Fitting a minibinder to a VOC domain-containing protein

The chosen site on this VOC domain-containing protein, from an Acidimicrobiia bacterium, posed a problem of mixed chemistry. Its strands exposed aromatic rings and valines beside acidic and basic side chains, with largely polar loops around them. A binder had to cover the greasy surface without leaving buried charges unpartnered.

Target sequence: MEIKRISWLGSSTDDRAAMTAFFRDQLGMTLTVDVKGFSRLTTSNGDRIEFFGPDSVEHDQLDTGPVAGFLVDDVAASRQELIDAGVTSCTEIEHSNDGHRWFYFRAPDVNFYELCETPEPRPVKSSRP

Starting binder, 63 residues: GPRFEIRSLRFRSEKQKIGPRIAVLQAESQLRNDEGARNFEILEVTISPDARTATVKVSAEVN

This is the structural model for those sequences.
């Protein structure tokens, strides 16, 4: 597999409002989604950090700290490569209708990391989300 | 100024749980790719107790 970039961070948090405000106001990131239980902030090149509040209990992999996502061309192929190398922690592949796909795995430090693919993995310079 | 409509989009997931990340990505794709909306905002996400249905309230610019 080829790791193309680090493109995503995700974290569960007990204080989503405080985390959202910190990344928006102190780090100057653009708040692009803010709904009950979920925030998304974006960098100028379109990379994302996402916070999952107590109402978003489906993300158990995010409760030990921030999880970094690495961009690959094909998550299914990369997942199989990890399995063939003896990684036993690969989760099922999650997806959205538009071709975003991702899964989590444990590194030797026992923390979770993410591999992801996106339908159009490009820098966002003048485009709007 | 531009006009915006508020409406709800509903998504069902049979094989996987649908959380806020999936719900938002699917709403954005429908607005951008299926409907051609240039500007929109995700206002609210409601996930069913079994995490198989999501309702996404949006404000979308009309053309």
């Amino acid at each position: 597999m080829e790791i193309k970039r680090i493109s995503w961070l995700g974290s569960s948090t007990d204080d989503r409002a405080a985390m959202t405000a910190f990344f928006r106001d102190q780090l100057g990131m653009t708040l692009t989604v803010d709904v009950k239980g979920f925030s998304r902030l974006t960098t100028s090149n379109g990379d994302r950090i996402e916070f999952f509040g107590p109402d978003s209990v489906e993300h158990d992999q995010l409760d030990t700290g921030p999880v970094a996502g690495f961009l690959v061309d094909d998550v299914a192929a990369s997942r199989q490569e990890l399995i063939d190398a003896g990684v036993t922690s690969c989760t099922e592949i999650e997806h959205s209708n538009d071709g975003h796909r991702w899964f989590y795995f444990r590194a030797p430090d026992v923390n979770f990391y993410e591999l992801c693919e996106t339908p159009e993995p490009r820098p966002v310079k003048s485009s709007r989300p | 100024g531009p006009r915006f409509e508020i409406r709800s989009l509903r998504f069902r997931s049979e094989k996987q749980k649908i959380g806020p990340r999936i719900a938002v990505l699917q709403a954005e794709s429908q607005l951008r790719n299926d409907e051609g909306a240039r500007n929109f905002e995700i206002l609210e996400v409601t996930i069913s107790p079994d995490a198989r249905t999501a309702t996404v309230k949006v404000s979308a610019e009309v053309n």

The starting binder presented its helix to the site. Its Pro20, Ile22, Val24 and Leu25 lay against target aromatics, its Arg21 paired with target Glu50 and Glu114, and its Glu28 paired with target Arg40. A binder strand added contacts with target Val33 and Val35.

Every structure here, and every gain, loss or tie in binding, was a computational estimate rather than a measurement. Each candidate carried two binder substitutions and was compared with the parent, the best design up to that point.

1. The prediction was that Q16L+P20S weakened binding. Binder loop residue Gln16 had hydrogen-bonded to the backbone of target His95, which leucine's side chain could not do. On the helix, Ser20 kept target Phe38 and bonded to Lys36 and Glu58, but left Ser56. Binder Arg21 also lost target Trp102 and Glu114, and binder Leu25 lost His100, so the new bonds apparently did not cover the cost.

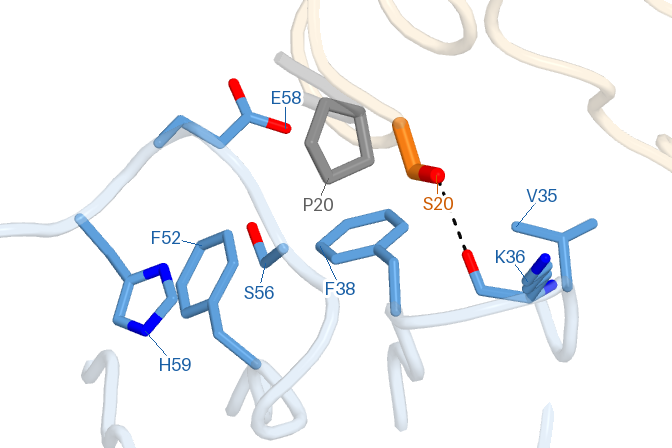
P20S near target Lys36, Phe38 and Glu58, with the old side chain gray, the new one orange and target residues blue. Dashes in these pictures mark polar contacts in a single prediction; the discussion ignores those that don't recur across predictions.

2. The E28K+I42L mutant was expected to bind far less avidly than the parent, and it could not be placed reliably on the target. Lysine put a positive charge where the binder's helix had formed a salt bridge with target Arg40, making repulsion a plausible cause. The reshaped strand residue 42, previously against target Val33, may also have contributed.

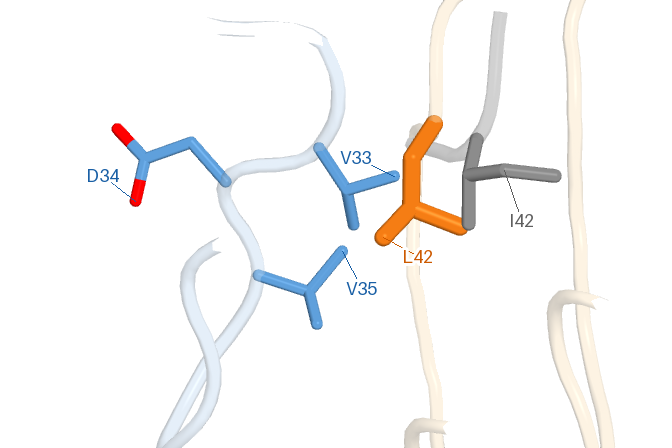
I42L overlaid on the parent's pose, beside target Val33, Asp34 and Val35.

3. Predicted binding with R32M+N33R held about level. Neither of these binder helix positions had made a lasting target contact. Met32 still made none, while Arg33 reached target Pro119. That peripheral contact brought no evident net benefit, and the parent was retained.

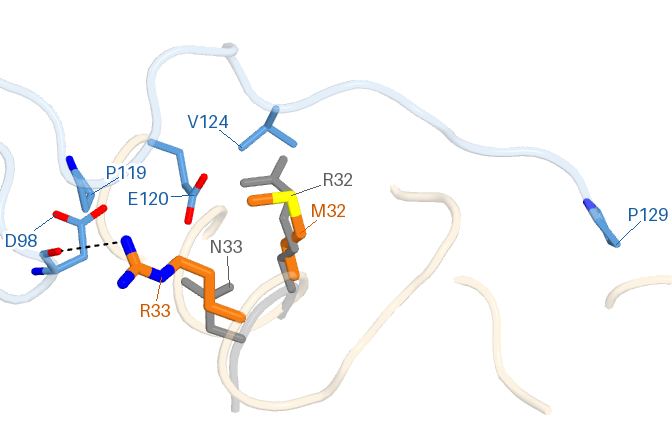
R32M+N33R with target Asp98, Pro119 and Glu120.

4. Introduced into this binder, Q26N+S59K was a predicted improvement. Helix residue Gln26 had rested against target Ser96 and Asn97; the shorter Asn26 hydrogen-bonded to the Asn97 backbone, suggesting a better reach for its amide. Binder strand position 59 stayed off the target, while binder Ala51 picked up target Val57. The new bond was an attractive explanation, though untested alone. Both substitutions were carried forward.

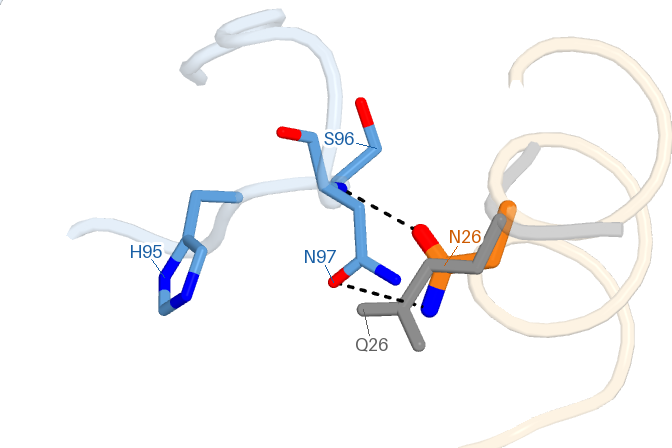
Q26N beside target His95, Ser96 and Asn97.

5. The models suggested that F11D+G19Q weakened binding greatly. Binder Phe11 had only grazed target Asn97, and Asp11 lost even that. Binder Gln19 lay against target Glu58 without the backbone hydrogen bond that glycine had made. Despite new contacts elsewhere, binder Gln16 lost its bond to target His95. Removing a strand aromatic or a flexible loop glycine may have disturbed the binder's own shape.

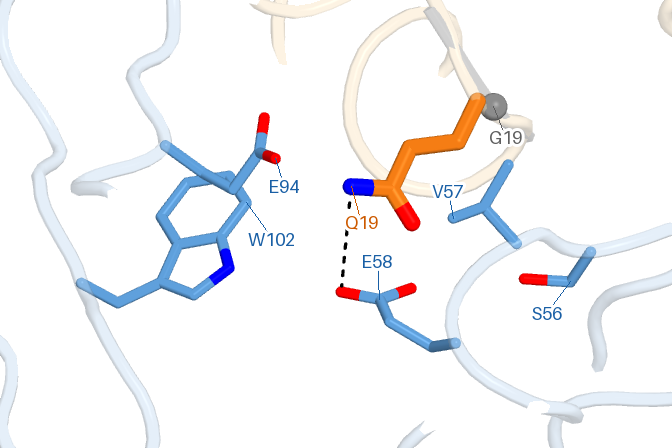
G19Q near target Ser56, Val57 and Glu58.

6. The I18A+S29T mutant was predicted to bind much more weakly than the parent. Trimming binder loop residue Ile18 removed a faint contact with target Val57, while Thr29 on the helix touched target Asp98 as serine had. Binder Arg21 gained target His59 and binder Ala51 left Val57. These modest shifts did not explain so large a loss.

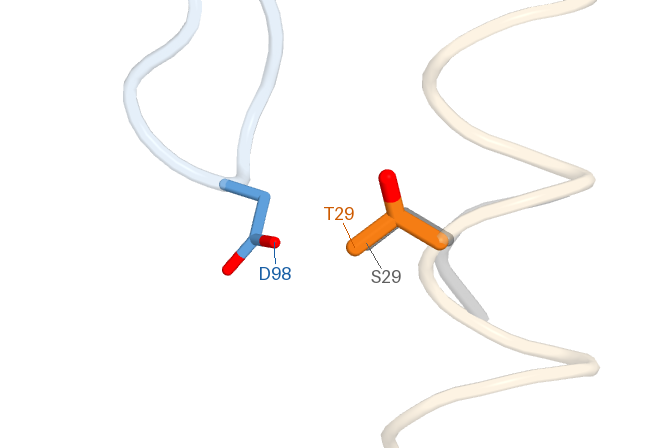
S29T beside target Asp98.

7. Modelled binding with I18L+R32L improved. Binder Leu18 brushed target Val57 just as isoleucine had, and Leu32, at a previously unengaged helix position, skimmed target Arg122. Removing a positive charge near that arginine might have helped, but R32M had also removed it in candidate 3, alongside N33R, without benefit. The contacts left the gain unexplained. This candidate became the parent.

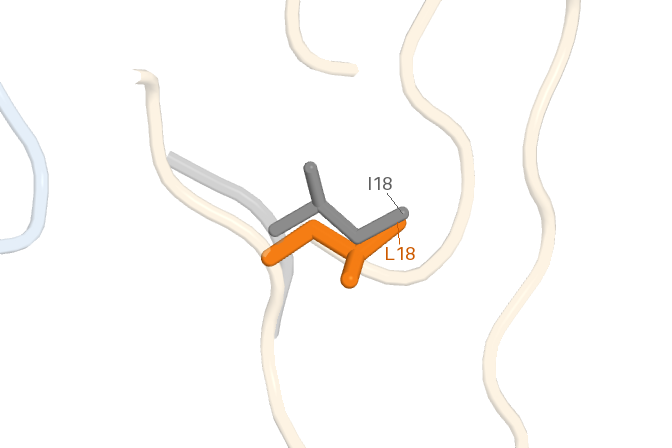
I18L, with no target residue close enough to be drawn.

8. In this parent, E14S+I22T was a major predicted setback. Binder loop position 14 made no steady contact in either form. Helix residue Ile22 had leaned on target Trp102, whereas the smaller, polar threonine hydrogen-bonded to target Glu58 instead. Neighbouring binder Arg21 lost target Trp102, Tyr104 and Glu114, suggesting that Ile22 helped seat the helix.

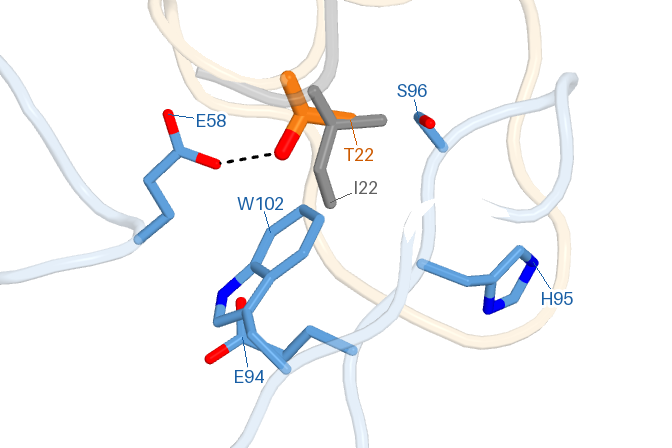
I22T with target Glu58, Glu94 and Trp102.

9. The estimate was that S29F+V62I weakened binding. On the binder's helix, Phe29 touched target Asn97 as well as serine's old partner Asp98, but binder Leu25 lost target His100. Strand position 62 remained off the interface. A bulky ring against this polar loop may have displaced a more useful contact nearby.

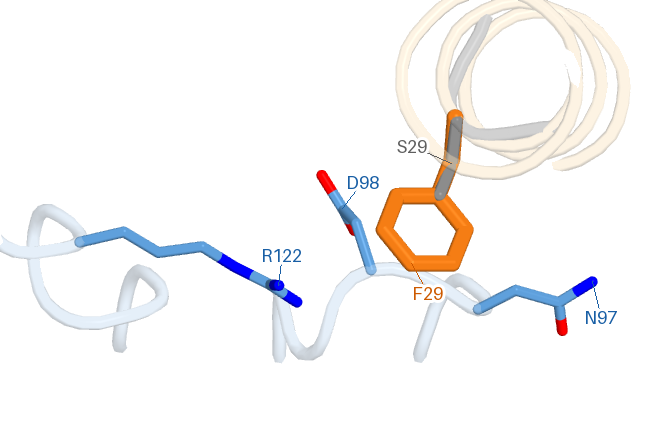
S29F near target Asn97, Asp98 and Arg122.

10. The R7L+P20F mutant was expected to bind far less well than the parent, and no dependable complex emerged. Binder strand residue Arg7 had made no steady target contact, whereas Pro20 had sat against target Phe38 and Phe52. This result alone could not distinguish a poorly fitting ring from an indirect effect of losing the arginine.

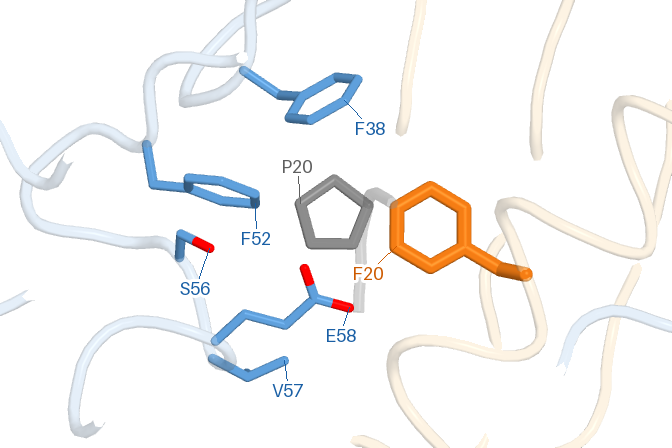
P20F superimposed on the parent's pose, with target Phe38, Phe52 and Ser56.

11. Computed binding with P20F+A37I improved, and both substitutions were kept. Binder Phe20 retained target Phe38 and Phe52 and extended to Gly37 and Ser56, while the backbones of binder residues 20 and 21 bonded to target Glu58. The larger ring seemed to cover this aromatic patch more fully. Binder loop position 37 stayed out of contact. Since candidate 10 shared P20F, either R7L had been harmful or A37I supplied indirect help, or both.

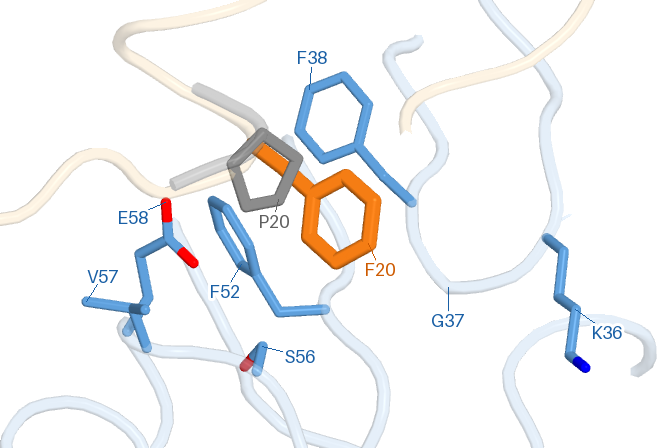
P20F among target Gly37, Phe38, Phe52, Ser56 and Glu58.

12. Introduced into the new parent, G19K+I22V was a severe setback for predicted binding, leaving the binder's position uncertain. Its Gly19 had lain lightly against target Val57 and Glu58, and its Ile22 against Trp102. Lysine could have constrained the loop leading into the helix, while valine offered the tryptophan less surface. Both positions had also changed in earlier unfavorable candidates.

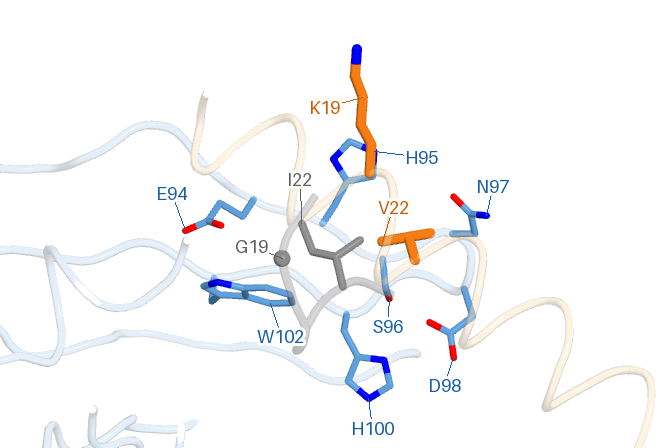
G19K+I22V overlaid on the parent's pose, near target Glu94, His95 and Trp102.

13. The calculations indicated that F20Y+L43K weakened binding sharply, with no trustworthy placement. Tyrosine added a hydroxyl to a binder ring already fitted against target Gly37, Phe38, Phe52 and Ser56, where it may have lacked room or a partner. Lysine brought charge to a binder strand position that had grazed target Val35. Either could have been responsible.

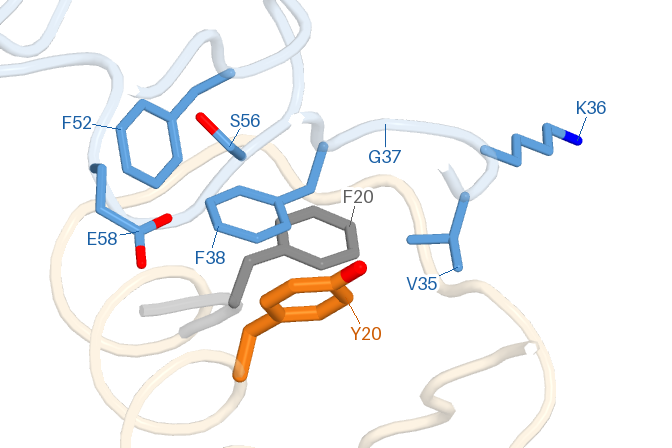
F20Y laid onto the parent's pose, with target Gly37, Phe38, Phe52 and Ser56.

14. The L25E+I47W mutant was predicted to bind far less avidly than the parent. Binder Leu25 had nestled against target Ser96, His100 and Trp102. Glutamate gained a salt bridge to target Arg48 and a hydrogen bond to Ser96, but left Trp102 and approached the like charges of Glu50 and Asp98, probably a poor trade. Binder Trp47 only skimmed target Asp55 and Val57, and the strand's contacts with target Val33 and Val35 were rearranged.

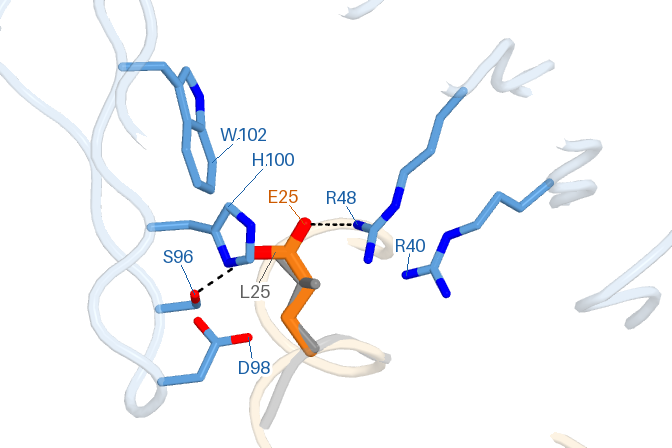
L25E among target Arg48, Ser96, Asp98, His100 and Trp102.

15. Predicted binding with I22N+S29K worsened greatly. Binder Asn22 still touched target Trp102, but presumably suited the ring less well than a hydrocarbon. Binder Lys29 kept target Asp98 and bonded to the Asn97 backbone. Farther along, the helix gained target Arg122 and Lys125, while binder Phe20 lost target Phe52. Peripheral gains again seemed unable to offset weaker aromatic packing.

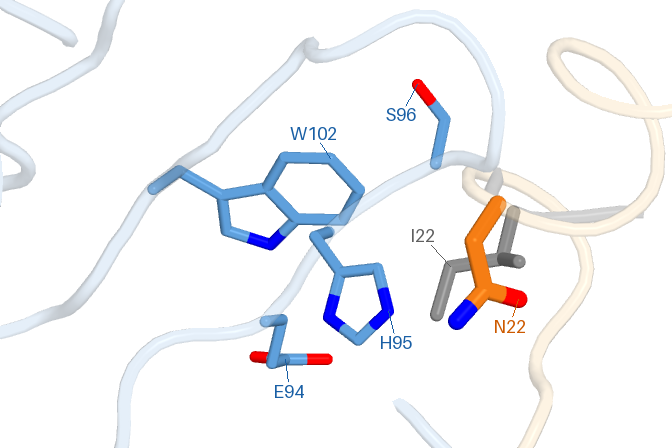
I22N beside target Glu94, His95, Ser96 and Trp102.

16. In this binder, S29G+E35L was a large computed setback, and the complex could not be modelled with confidence. Glycine removed the side chain that had met target Asp98 and may have loosened the binder's helix. Binder loop residue Glu35 had no stable target partner, so any harm from leucine there was probably indirect.

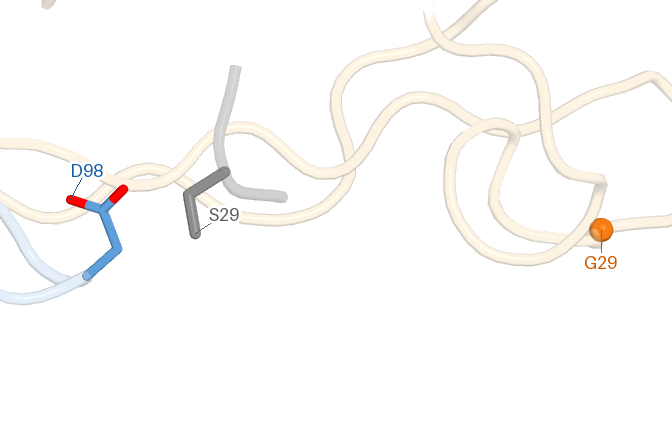
S29G superimposed on the parent's pose, beside target Asp98.

17. The prediction was that Q16S+L25I weakened binding substantially. Binder Ser16 lost glutamine's hydrogen bond and packing with target His95, presumably because it was too short. Binder Ile25 kept target Ser96, His100 and Trp102, although branching next to the backbone suits a helix less well. Binder residues 31 and 32 newly engaged target Lys125. The vanished His95 contact was the most visible cost.

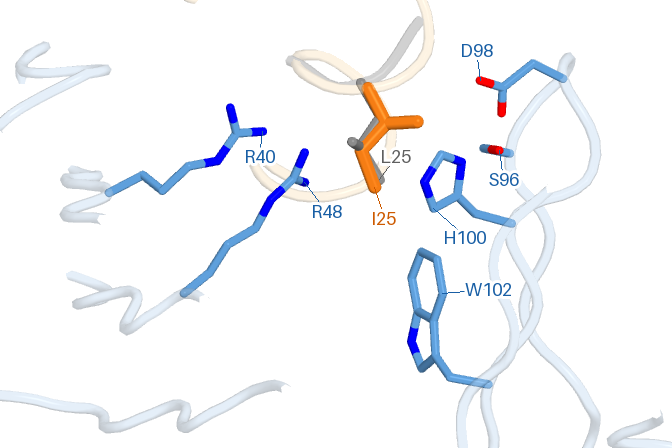
L25I with target Ser96, His100 and Trp102.

18. The R21Y+E44K mutant was expected to bind much less avidly than the parent and found no credible placement. Binder Arg21 had lain against target Trp8, Phe52 and Trp102, paired with Glu50 and Glu114, and hydrogen-bonded to Tyr104. Tyrosine could offer a ring but no complementary charge. That seemed likelier to matter than the charge reversal at binder strand position 44, which had scarcely met target Val35.

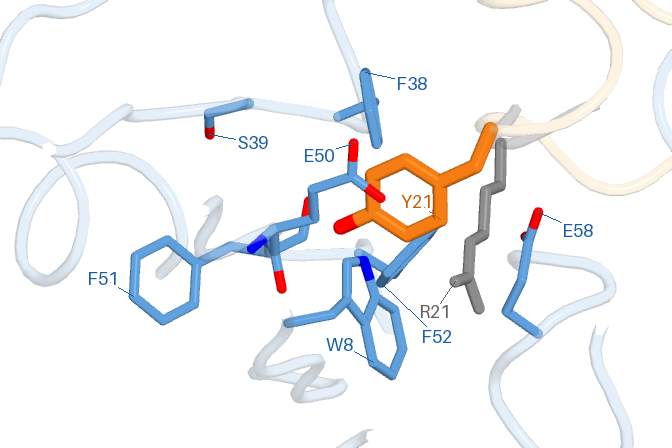
R21Y overlaid on the parent's pose, with target Trp8, Phe38, Glu50 and Phe52.

The best design overall was candidate 11, which carried I18L+P20F+Q26N+R32L+A37I+S59K. It was predicted to bind far better than the starting binder, through a confidently modelled interface.

Final binder: GPRFEIRSLRFRSEKQKLGFRIAVLNAESQLLNDEGIRNFEILEVTISPDARTATVKVKAEVN

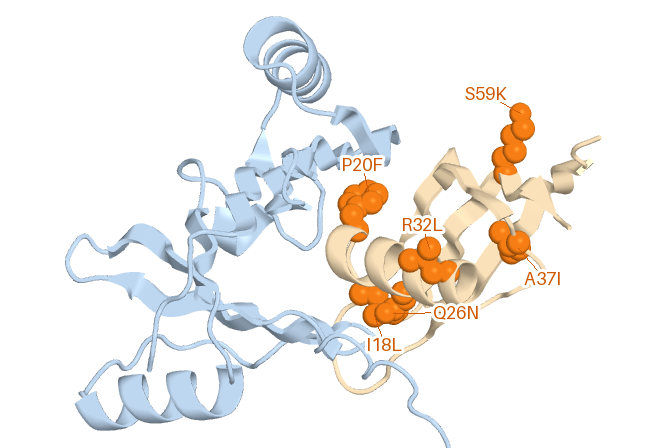
The final complex, with the target pale blue, the binder pale orange and side chains that differ from the start as orange spheres.

The predictions favored a helix with a charged anchor surrounded by hydrophobic side chains. Binder Arg21 matched the site's mixed chemistry, meeting target Glu50 and Glu114 amid aromatic rings. Around it, the favored binder residues were Phe20 against target Phe38 and Phe52, Val24 against Phe38, Ile22 against Trp102, and Leu25 against His100 and Trp102.

At the edges, the models favored binder amides reaching the target backbone, Gln16 to His95 and Asn26 to Asn97. They also favored an acid at binder position 28 facing target Arg40, a small serine at 29 beside target Asp98, and the binder's Ile42 and Val45 over target Val33 and Val35.

The changes to avoid, by these predictions, were removing the charge at binder position 21 or reversing it at 28, adding polarity at 20, 22 or 25, shortening 16 or 22, and replacing Gly19 or Ser29. Because substitutions always came in pairs, each preference remained an inference. Across the candidates, extra hydrogen bonds or salt bridges did not rescue predicted binding when packing against the target's aromatic rings was lost.